The binder covers a helical surface of a bacterial four-helix bundle protein, spanning the target's N-terminal stretch, a central patch rich in aromatic residues and a positively charged C-terminal helix.

Target: MSIREVRDFQDLIIWQRSFQLAEEIYRMTERFPKSEIYGMTSQLRRSAVSIPANIAEGYGRFSQKDYARFIGIALGSCTELETLLLLSVKVGITSASNADKSLTLARECKRMLRAIRFKLHANLQAGRQSSG

Starting binder: MSAYFYSLRNALARASGGNEALLRSFEEAYEVMVNTDDPAAKEAAIRELVRIFKENMGATEEQAKYLAFILEVNDLSPEQYDAYDDKYRREGR

Predicted starting complex, target first:
Amino acid sequence: MSIREVRDFQDLIIWQRSFQLAEEIYRMTERFPKSEIYGMTSQLRRSAVSIPANIAEGYGRFSQKDYARFIGIALGSCTELETLLLLSVKVGITSASNADKSLTLARECKRMLRAIRFKLHANLQAGRQSSG
Amino acid sequence: MSAYFYSLRNALARASGGNEALLRSFEEAYEVMVNTDDPAAKEAAIRELVRIFKENMGATEEQAKYLAFILEVNDLSPEQYDAYDDKYRREGR
């Protein structure tokens, strides 16, 4: 039996939630001013897509060390996305009510990614200590 | 139980020819890992999962530990995620 049979990243809850976040960003930004097509709309969508993409790539490496690296990249993109959402509301490109679901999902994804990264670092550190 | 748990259980079933005793051992170790508050019991459950993956799935030690890790974090509750996030922020890690 091959471990390749367990490579379905679509079964990961963190991937599913980040994919849902990306879908919501596309829906939310449909209402953005056309002047933002190459500005805020483009940047929000790029940051959002990056999150599930990096989770999937990290998962497929089948290594805690590699997964930690890609989770870190996804977390960076999630933090960027949150910043762009807050700025979009602050400067009036969108309303707080229109961005509320996106902010909720982004913050949830951020908490999950931080927790996963913390546990990965703890496991990797414990493995080094137990090898003595 | 998550879709990932069932995907992994199905892979194990295929690898073992539907060995029911093995599948029960997998399920029991999983239940301990996700439900226990006892660190020693949790470590023992993780070791059992690692053994199962190594012996039945052609996994290296590191790959088996990776599968056990993914299985563990995929089923964390919102409260468990919040608890770990609080630790991360406090410790600056």
């Amino acid at each position: 039996m091959s471990i390749r049979e367990v490579r379905d990243f679509q079964d990961l809850i963190i991937w599913q939630r980040s994919f849902q976040l990306a879908e919501e960003i596309y829906r939310m930004t449909e209402r953005f001013p056309k002047s933002e097509i190459y500005g805020m709309t483009s940047q929000l969508r790029r940051s959002a897509v990056s999150i599930p993409a990096n989770i999937a790539e990290g998962y497929g490496r089948f290594s805690q060390k590699d997964y930690a690296r890609f989770i870190g990249i996804a977390l960076g993109s999630c933090t960027e996305l949150e910043t762009l959402l807050l700025l979009s509301v602050k400067v009036g490109i969108t309303s707080a009510s229109n961005a509320d679901k996106s902010l909720t999902l982004a913050r949830e994804c951020k908490r999950m990614l931080r927790a996963i990264r913390f546990k990965l670092h703890a496991n990797l550190q414990a493995g080094r200590q137990s090898s003595g | 139980m998550s879709a990932y748990f069932y995907s992994l259980r199905n892979a194990l079933a295929r690898a073992s020819g539907g060995n029911e005793a093995l599948l029960r051992s997998f399920e029991e170790a999983y239940e301990v890992m996700v439900n226990t508050d006892d660190p020693a019991a949790k470590e023992a459950a993780i070791r059992e999962l690692v053994r199962i993956f190594k012996e039945n799935m052609g996994a290296t030690e590191e790959q088996a530990k990776y599968l056990a890790f993914i299985l563990e974090v995929n089923d964390l509750s919102p409260e468990q995620y919040d608890a770990y996030d609080d630790k991360y922020r406090r410790e600056g890690r």

Every structure and binding effect described here is computed, not measured. Mutations are always in the binder, and each mutant is compared with the baseline, the best design so far.

## Mutant 1

Is binding stronger or weaker with K65E and I70K?

Prediction: Far weaker. In the binder's fourth helix, K65 only grazes target Q64, while I70 rests against target Y59 and Y67. The mutant cannot be placed reliably on the target. A charge among those rings is plausibly costly, though K65E may contribute.

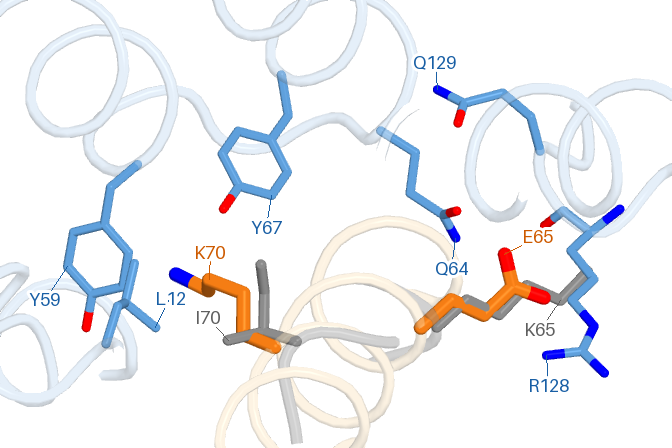
I70K and K65E (old side chains gray, new orange) with target Y59, Q64 and Y67 (blue). Throughout, dashed lines are the polar contacts of just the one model drawn; the text goes by what most predictions agree on, which may be fewer bonds.

## Mutant 2

Would Y66I disrupt binding?

Prediction: No, binding looks undisturbed. Also in helix 4, Y66 lies against target Y59, F62, S63, Q64 and Y67 and hydrogen-bonds to the Y59 backbone. Isoleucine loses Y59 but keeps the rest. New hydrogen bonds, from binder E62 to target S63 and binder N74 to target D11, may compensate.

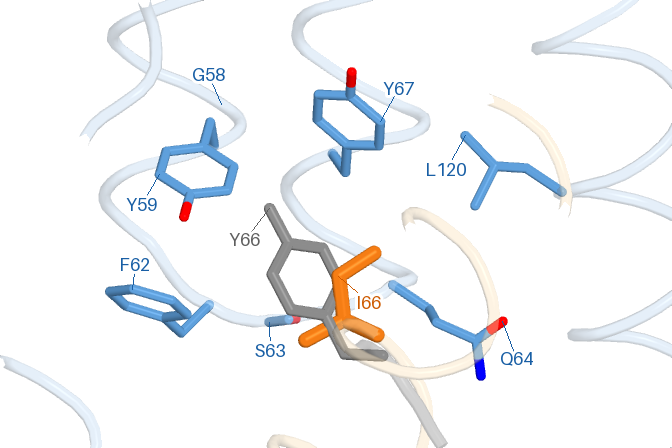
Y66I with target Y59, F62 and Y67.

## Mutant 3

Is binding preserved with Y66F?

Prediction: Preserved and improved. Phenylalanine gives up the hydroxyl and its hydrogen bond but keeps all of tyrosine's packing. The neighboring bonds seen with isoleucine appear too, so the advantage may lie in a fuller, nonpolar fit against the target's rings. Y66F joins the baseline.

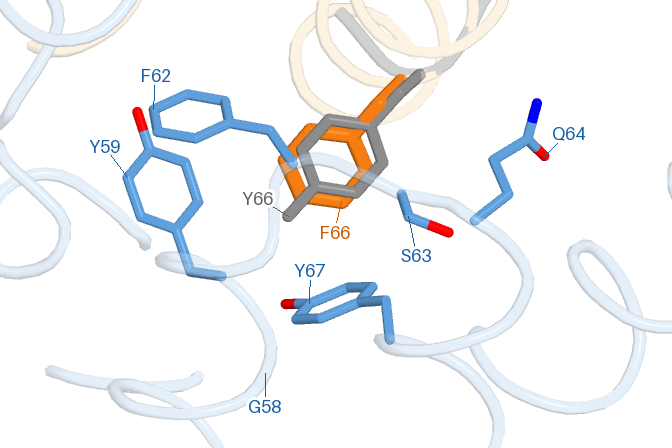
Y66F with target Y59, F62 and Y67.

## Mutant 4

What do D75S and Y88D do to binding?

Prediction: They strengthen it. Position 75, in helix 4, has no lasting target contact either way. In helix 5, D88 keeps tyrosine's contacts with target R114 and F118 and adds a salt bridge to target R117. An acid suits these arginines, but neither mutation is tested alone. Both join the baseline.

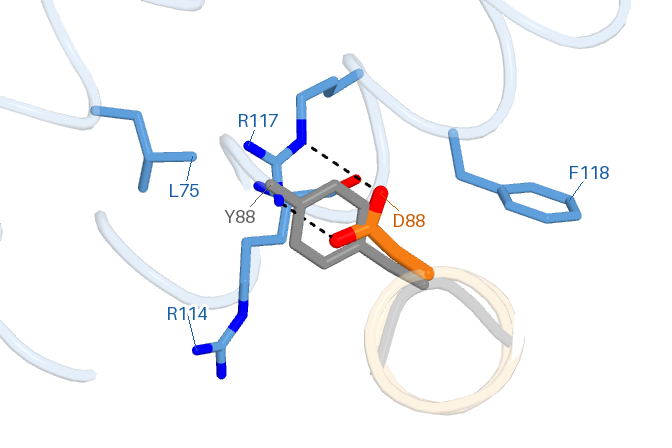
Y88D with target R114, R117 and F118.

## Mutant 5

Stronger or weaker with F66L and L67G?

Prediction: Weaker. Leucine at 66 touches the same target residues as phenylalanine, while glycine at 67 loses contact with target I3 and F62. Lost packing and glycine's tendency to loosen helices could both matter, as could the missing ring.

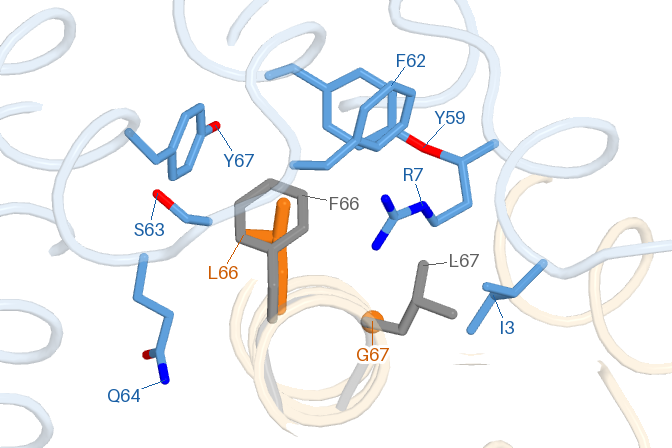
F66L and L67G with target I3, Y59 and F62.

## Mutant 6

Would F69Y disrupt binding?

Prediction: Yes, it weakens binding. F69, in helix 4, nestles among target Q64, Y67, I116, K119 and L120. Tyrosine trades packing on I116 for a hydrogen bond to its backbone, and binder Y84 loses its bond to target K119. This largely nonpolar pocket seems to accommodate a hydroxyl poorly.

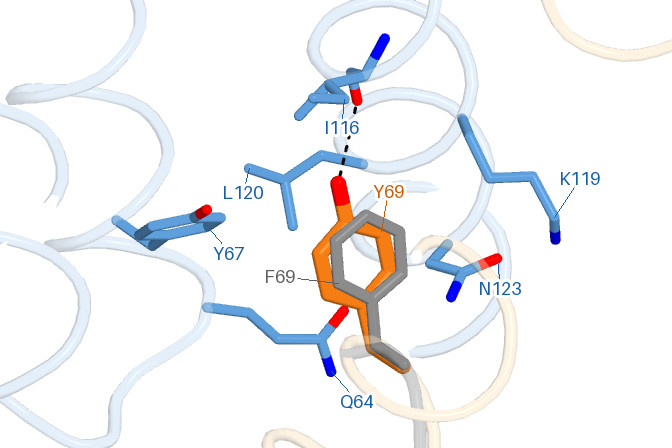
F69Y with target Y67, I116, K119 and L120.

## Mutant 7

Does binding survive F66H and D88Y?

Prediction: It is reduced. Histidine restores the hydrogen bond to the target's Y59 backbone but loses target Q64, and tyrosine at 88 forfeits the salt bridge to target R117. Either the more polar ring at 66 or the reversion at 88 could be responsible.

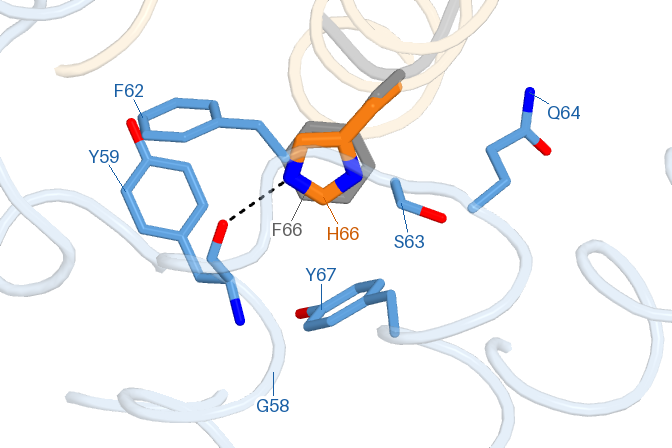
F66H with target Y59, F62 and Q64.

## Mutant 8

What do E62F and F66N do to binding?

Prediction: They weaken it greatly. Binder position 62, in helix 4, loses its hydrogen bond and packing with target S63. Small, polar N66 reaches only target Q64. Uncovering the aromatic patch is a likely cost, though the mutations are not separated.

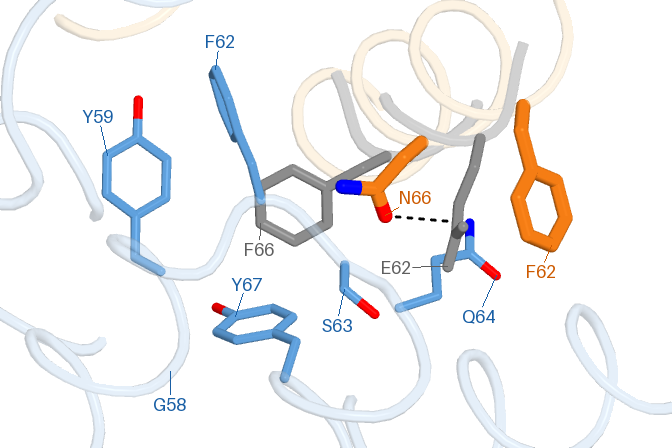
F66N and E62F with target Y59, F62, S63 and Q64.

## Mutant 9

Stronger or weaker with F66M and K87R?

Prediction: Weaker. Methionine keeps the aromatic neighbors but loses target S63, while in helix 5 arginine leaves target F118, which K87 touches. A flexible chain may fill site 66 less well than a ring, but either mutation could matter.

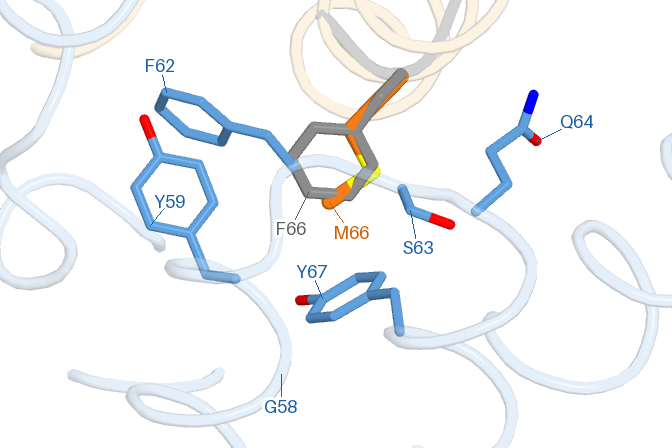
F66M with target Y59, F62, S63 and Y67.

## Mutant 10

Would S7M disrupt binding?

Prediction: No, it looks much the same. In helix 1, a hydrogen bond to target D11 gives way to packing on target V6, apparently an even trade. The baseline keeps serine.

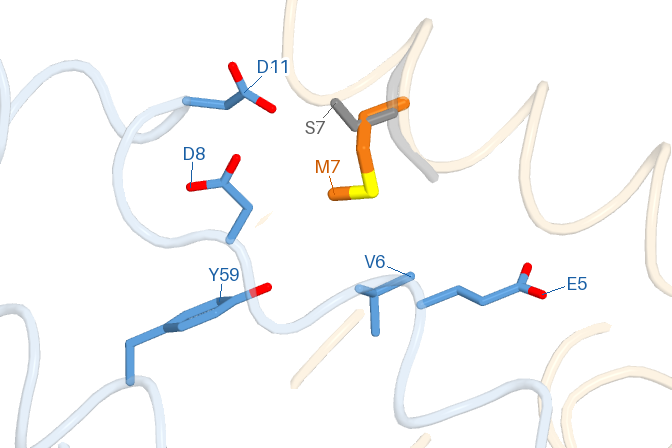
S7M with target V6 and D11.

## Mutant 11

Is binding preserved with K87R and D88N?

Prediction: Yes, essentially. Here R87 stays on target F118. Neutral N88 also touches F118 but loses target R114 and the R117 salt bridge, which suggests that bridge is dispensable. The baseline stands.

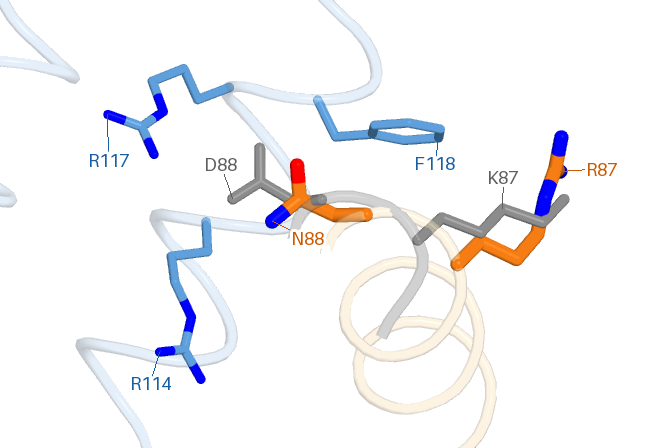
D88N and K87R with target R114, R117 and F118.

## Mutant 12

What does N74E do to binding?

Prediction: Nothing notable. N74, in helix 4, touches target L12 and I13 and hydrogen-bonds to the backbones of target D11 and I13. Glutamate loses the D11 bond but keeps the rest, which seems sufficient.

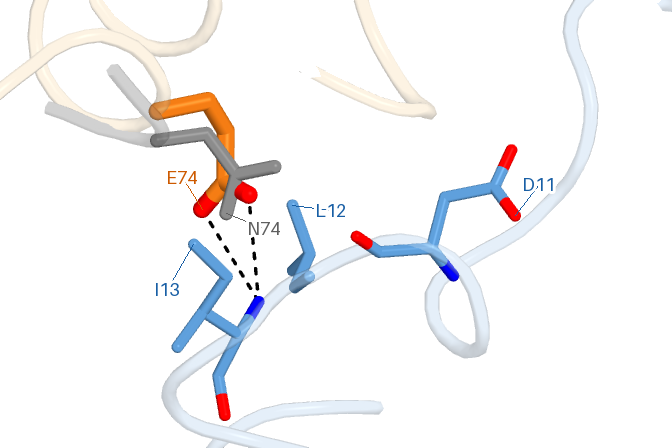
N74E with target D11, L12 and I13.

## Mutant 13

Stronger or weaker with K65Q and E72Y?

Prediction: Neither; about equal. Glutamine, like lysine, just brushes target Q64. Tyrosine at 72, in helix 4, gives up a salt bridge to target K119 but still leans on that side chain, so the charge pairing appears optional.

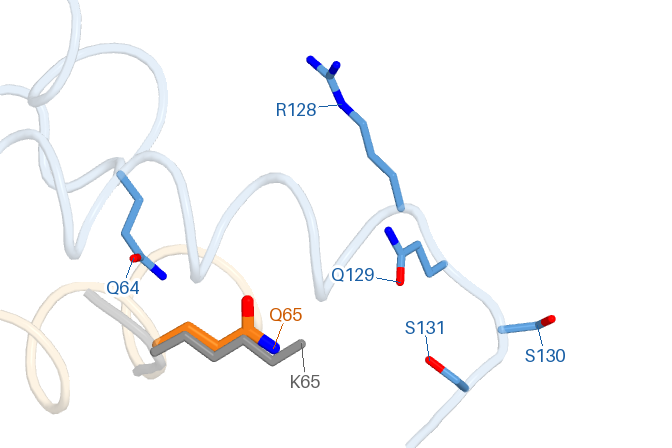
K65Q with target Q64.

## Mutant 14

Would I70G and Y84P disrupt binding?

Prediction: Yes, binding is reduced. Glycine abandons target Y59 and Y67. In helix 5, Y84 lies across target A115, F118 and K119, hydrogen-bonding to the last, whereas proline keeps only F118. Both replacements also favor helices poorly, so lost packing and distortion may combine.

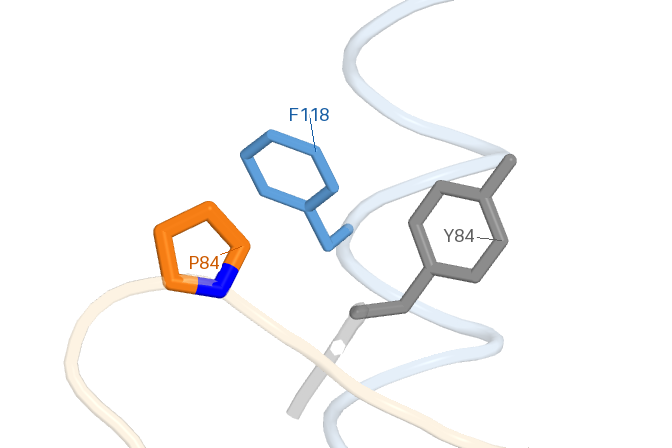
Y84P with target F118, the old binder overlaid on the new pose.

## Mutant 15

Is binding preserved with E62R?

Prediction: Yes, it is about unchanged. Arginine loses the hydrogen bond to target S63 but still touches it. Neither that bond nor the sign of the charge seems important here.

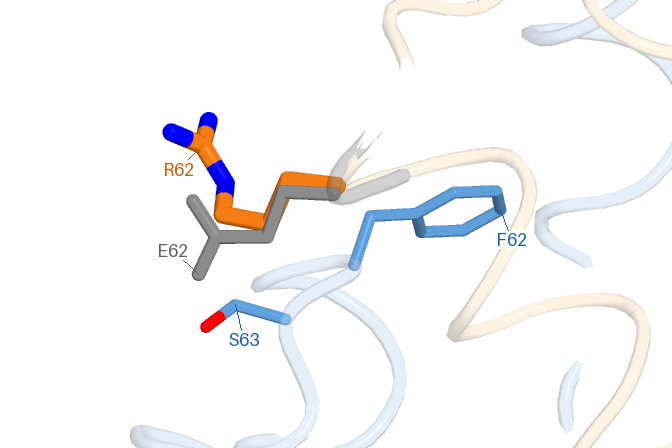
E62R with target F62 and S63.

## Mutant 16

What does N74Q do to binding?

Prediction: Binding holds steady. The longer amide keeps both backbone hydrogen bonds, to target D11 and I13, and the packing on target L12 and I13. It appears to do asparagine's job, and the baseline stands.

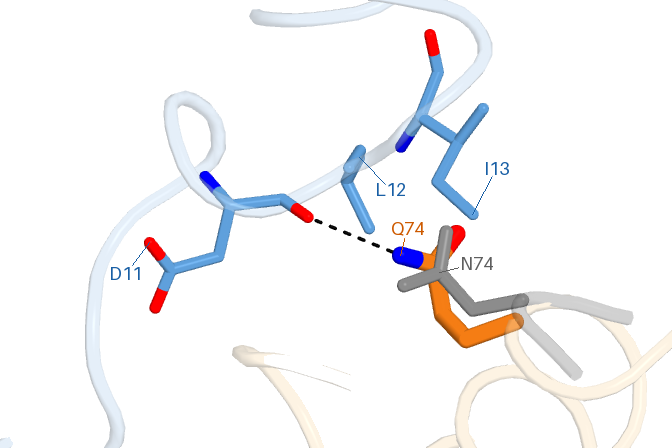
N74Q with target D11, L12 and I13.

## Mutant 17

Stronger or weaker with Y81K and D85H?

Prediction: Weaker. In helix 5, Y81 covers target M112, A115 and I116, but lysine reaches only M112. Histidine at 85 turns a salt bridge with target R114 into a hydrogen bond. Losing nonpolar coverage and making the binder more positive against a basic helix are both plausible costs.

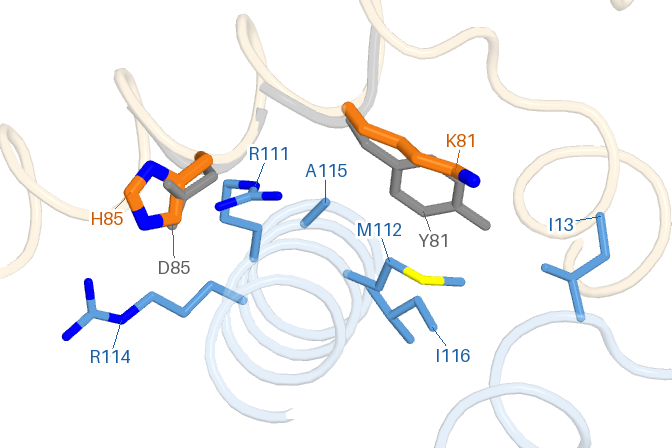
D85H and Y81K with target M112, R114, A115 and I116.

## Mutant 18

Would A3E disrupt binding?

Prediction: No, binding looks undisturbed. Like alanine, the glutamate in helix 1 touches target D11. It brings like charges together but adds a hydrogen bond to target Q16, and the two effects may cancel.

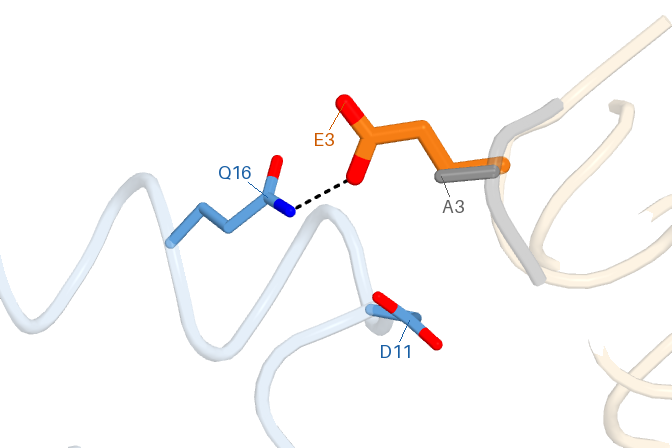
A3E with target D11 and Q16.

## The final design

The best design is mutant 4, carrying Y66F, D75S and Y88D. It is predicted to bind far better than the starting design, with a confidently modelled interface.

Final binder: MSAYFYSLRNALARASGGNEALLRSFEEAYEVMVNTDDPAAKEAAIRELVRIFKENMGATEEQAKFLAFILEVNSLSPEQYDAYDDKDRREGR

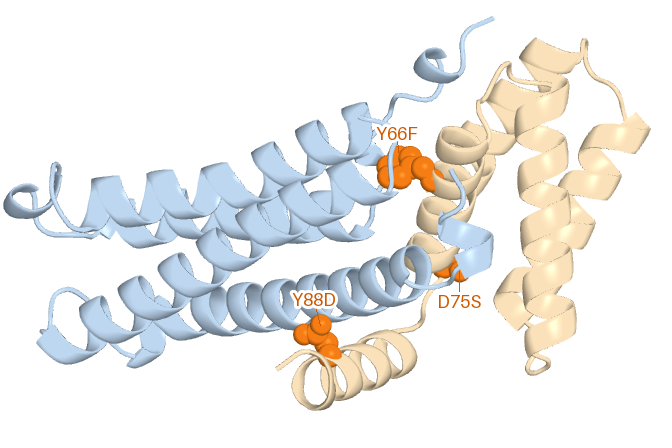
The final complex, with the target pale blue, the binder pale orange and the side chains changed from the start as orange spheres.

## What this target wants

The predictions favor a nonpolar core on binder helix 4. Phenylalanine does best at 66, against target Y59, F62 and Y67, and beats tyrosine at 69, beside target I116 and L120. Binder L67, I70, Y81 and Y84 also look worth keeping as bulky packing residues, although each is changed only in a paired mutant.

Along the target's basic helix, the favored design places acids at binder 82, 85 and 88, facing target R111, R114 and R117, though no single salt bridge is shown to be essential. Binder 74 accepts asparagine, glutamine or glutamate, all of which bond to the target's I13 backbone. Binder positions 3, 7, 62 and 72 tolerate the replacements tried in mutants 10, 13, 15 and 18.

The predictions argue against polar or charged groups in the core, glycine or proline at helical contact positions, and giving up close nonpolar packing to gain a hydrogen bond at 69.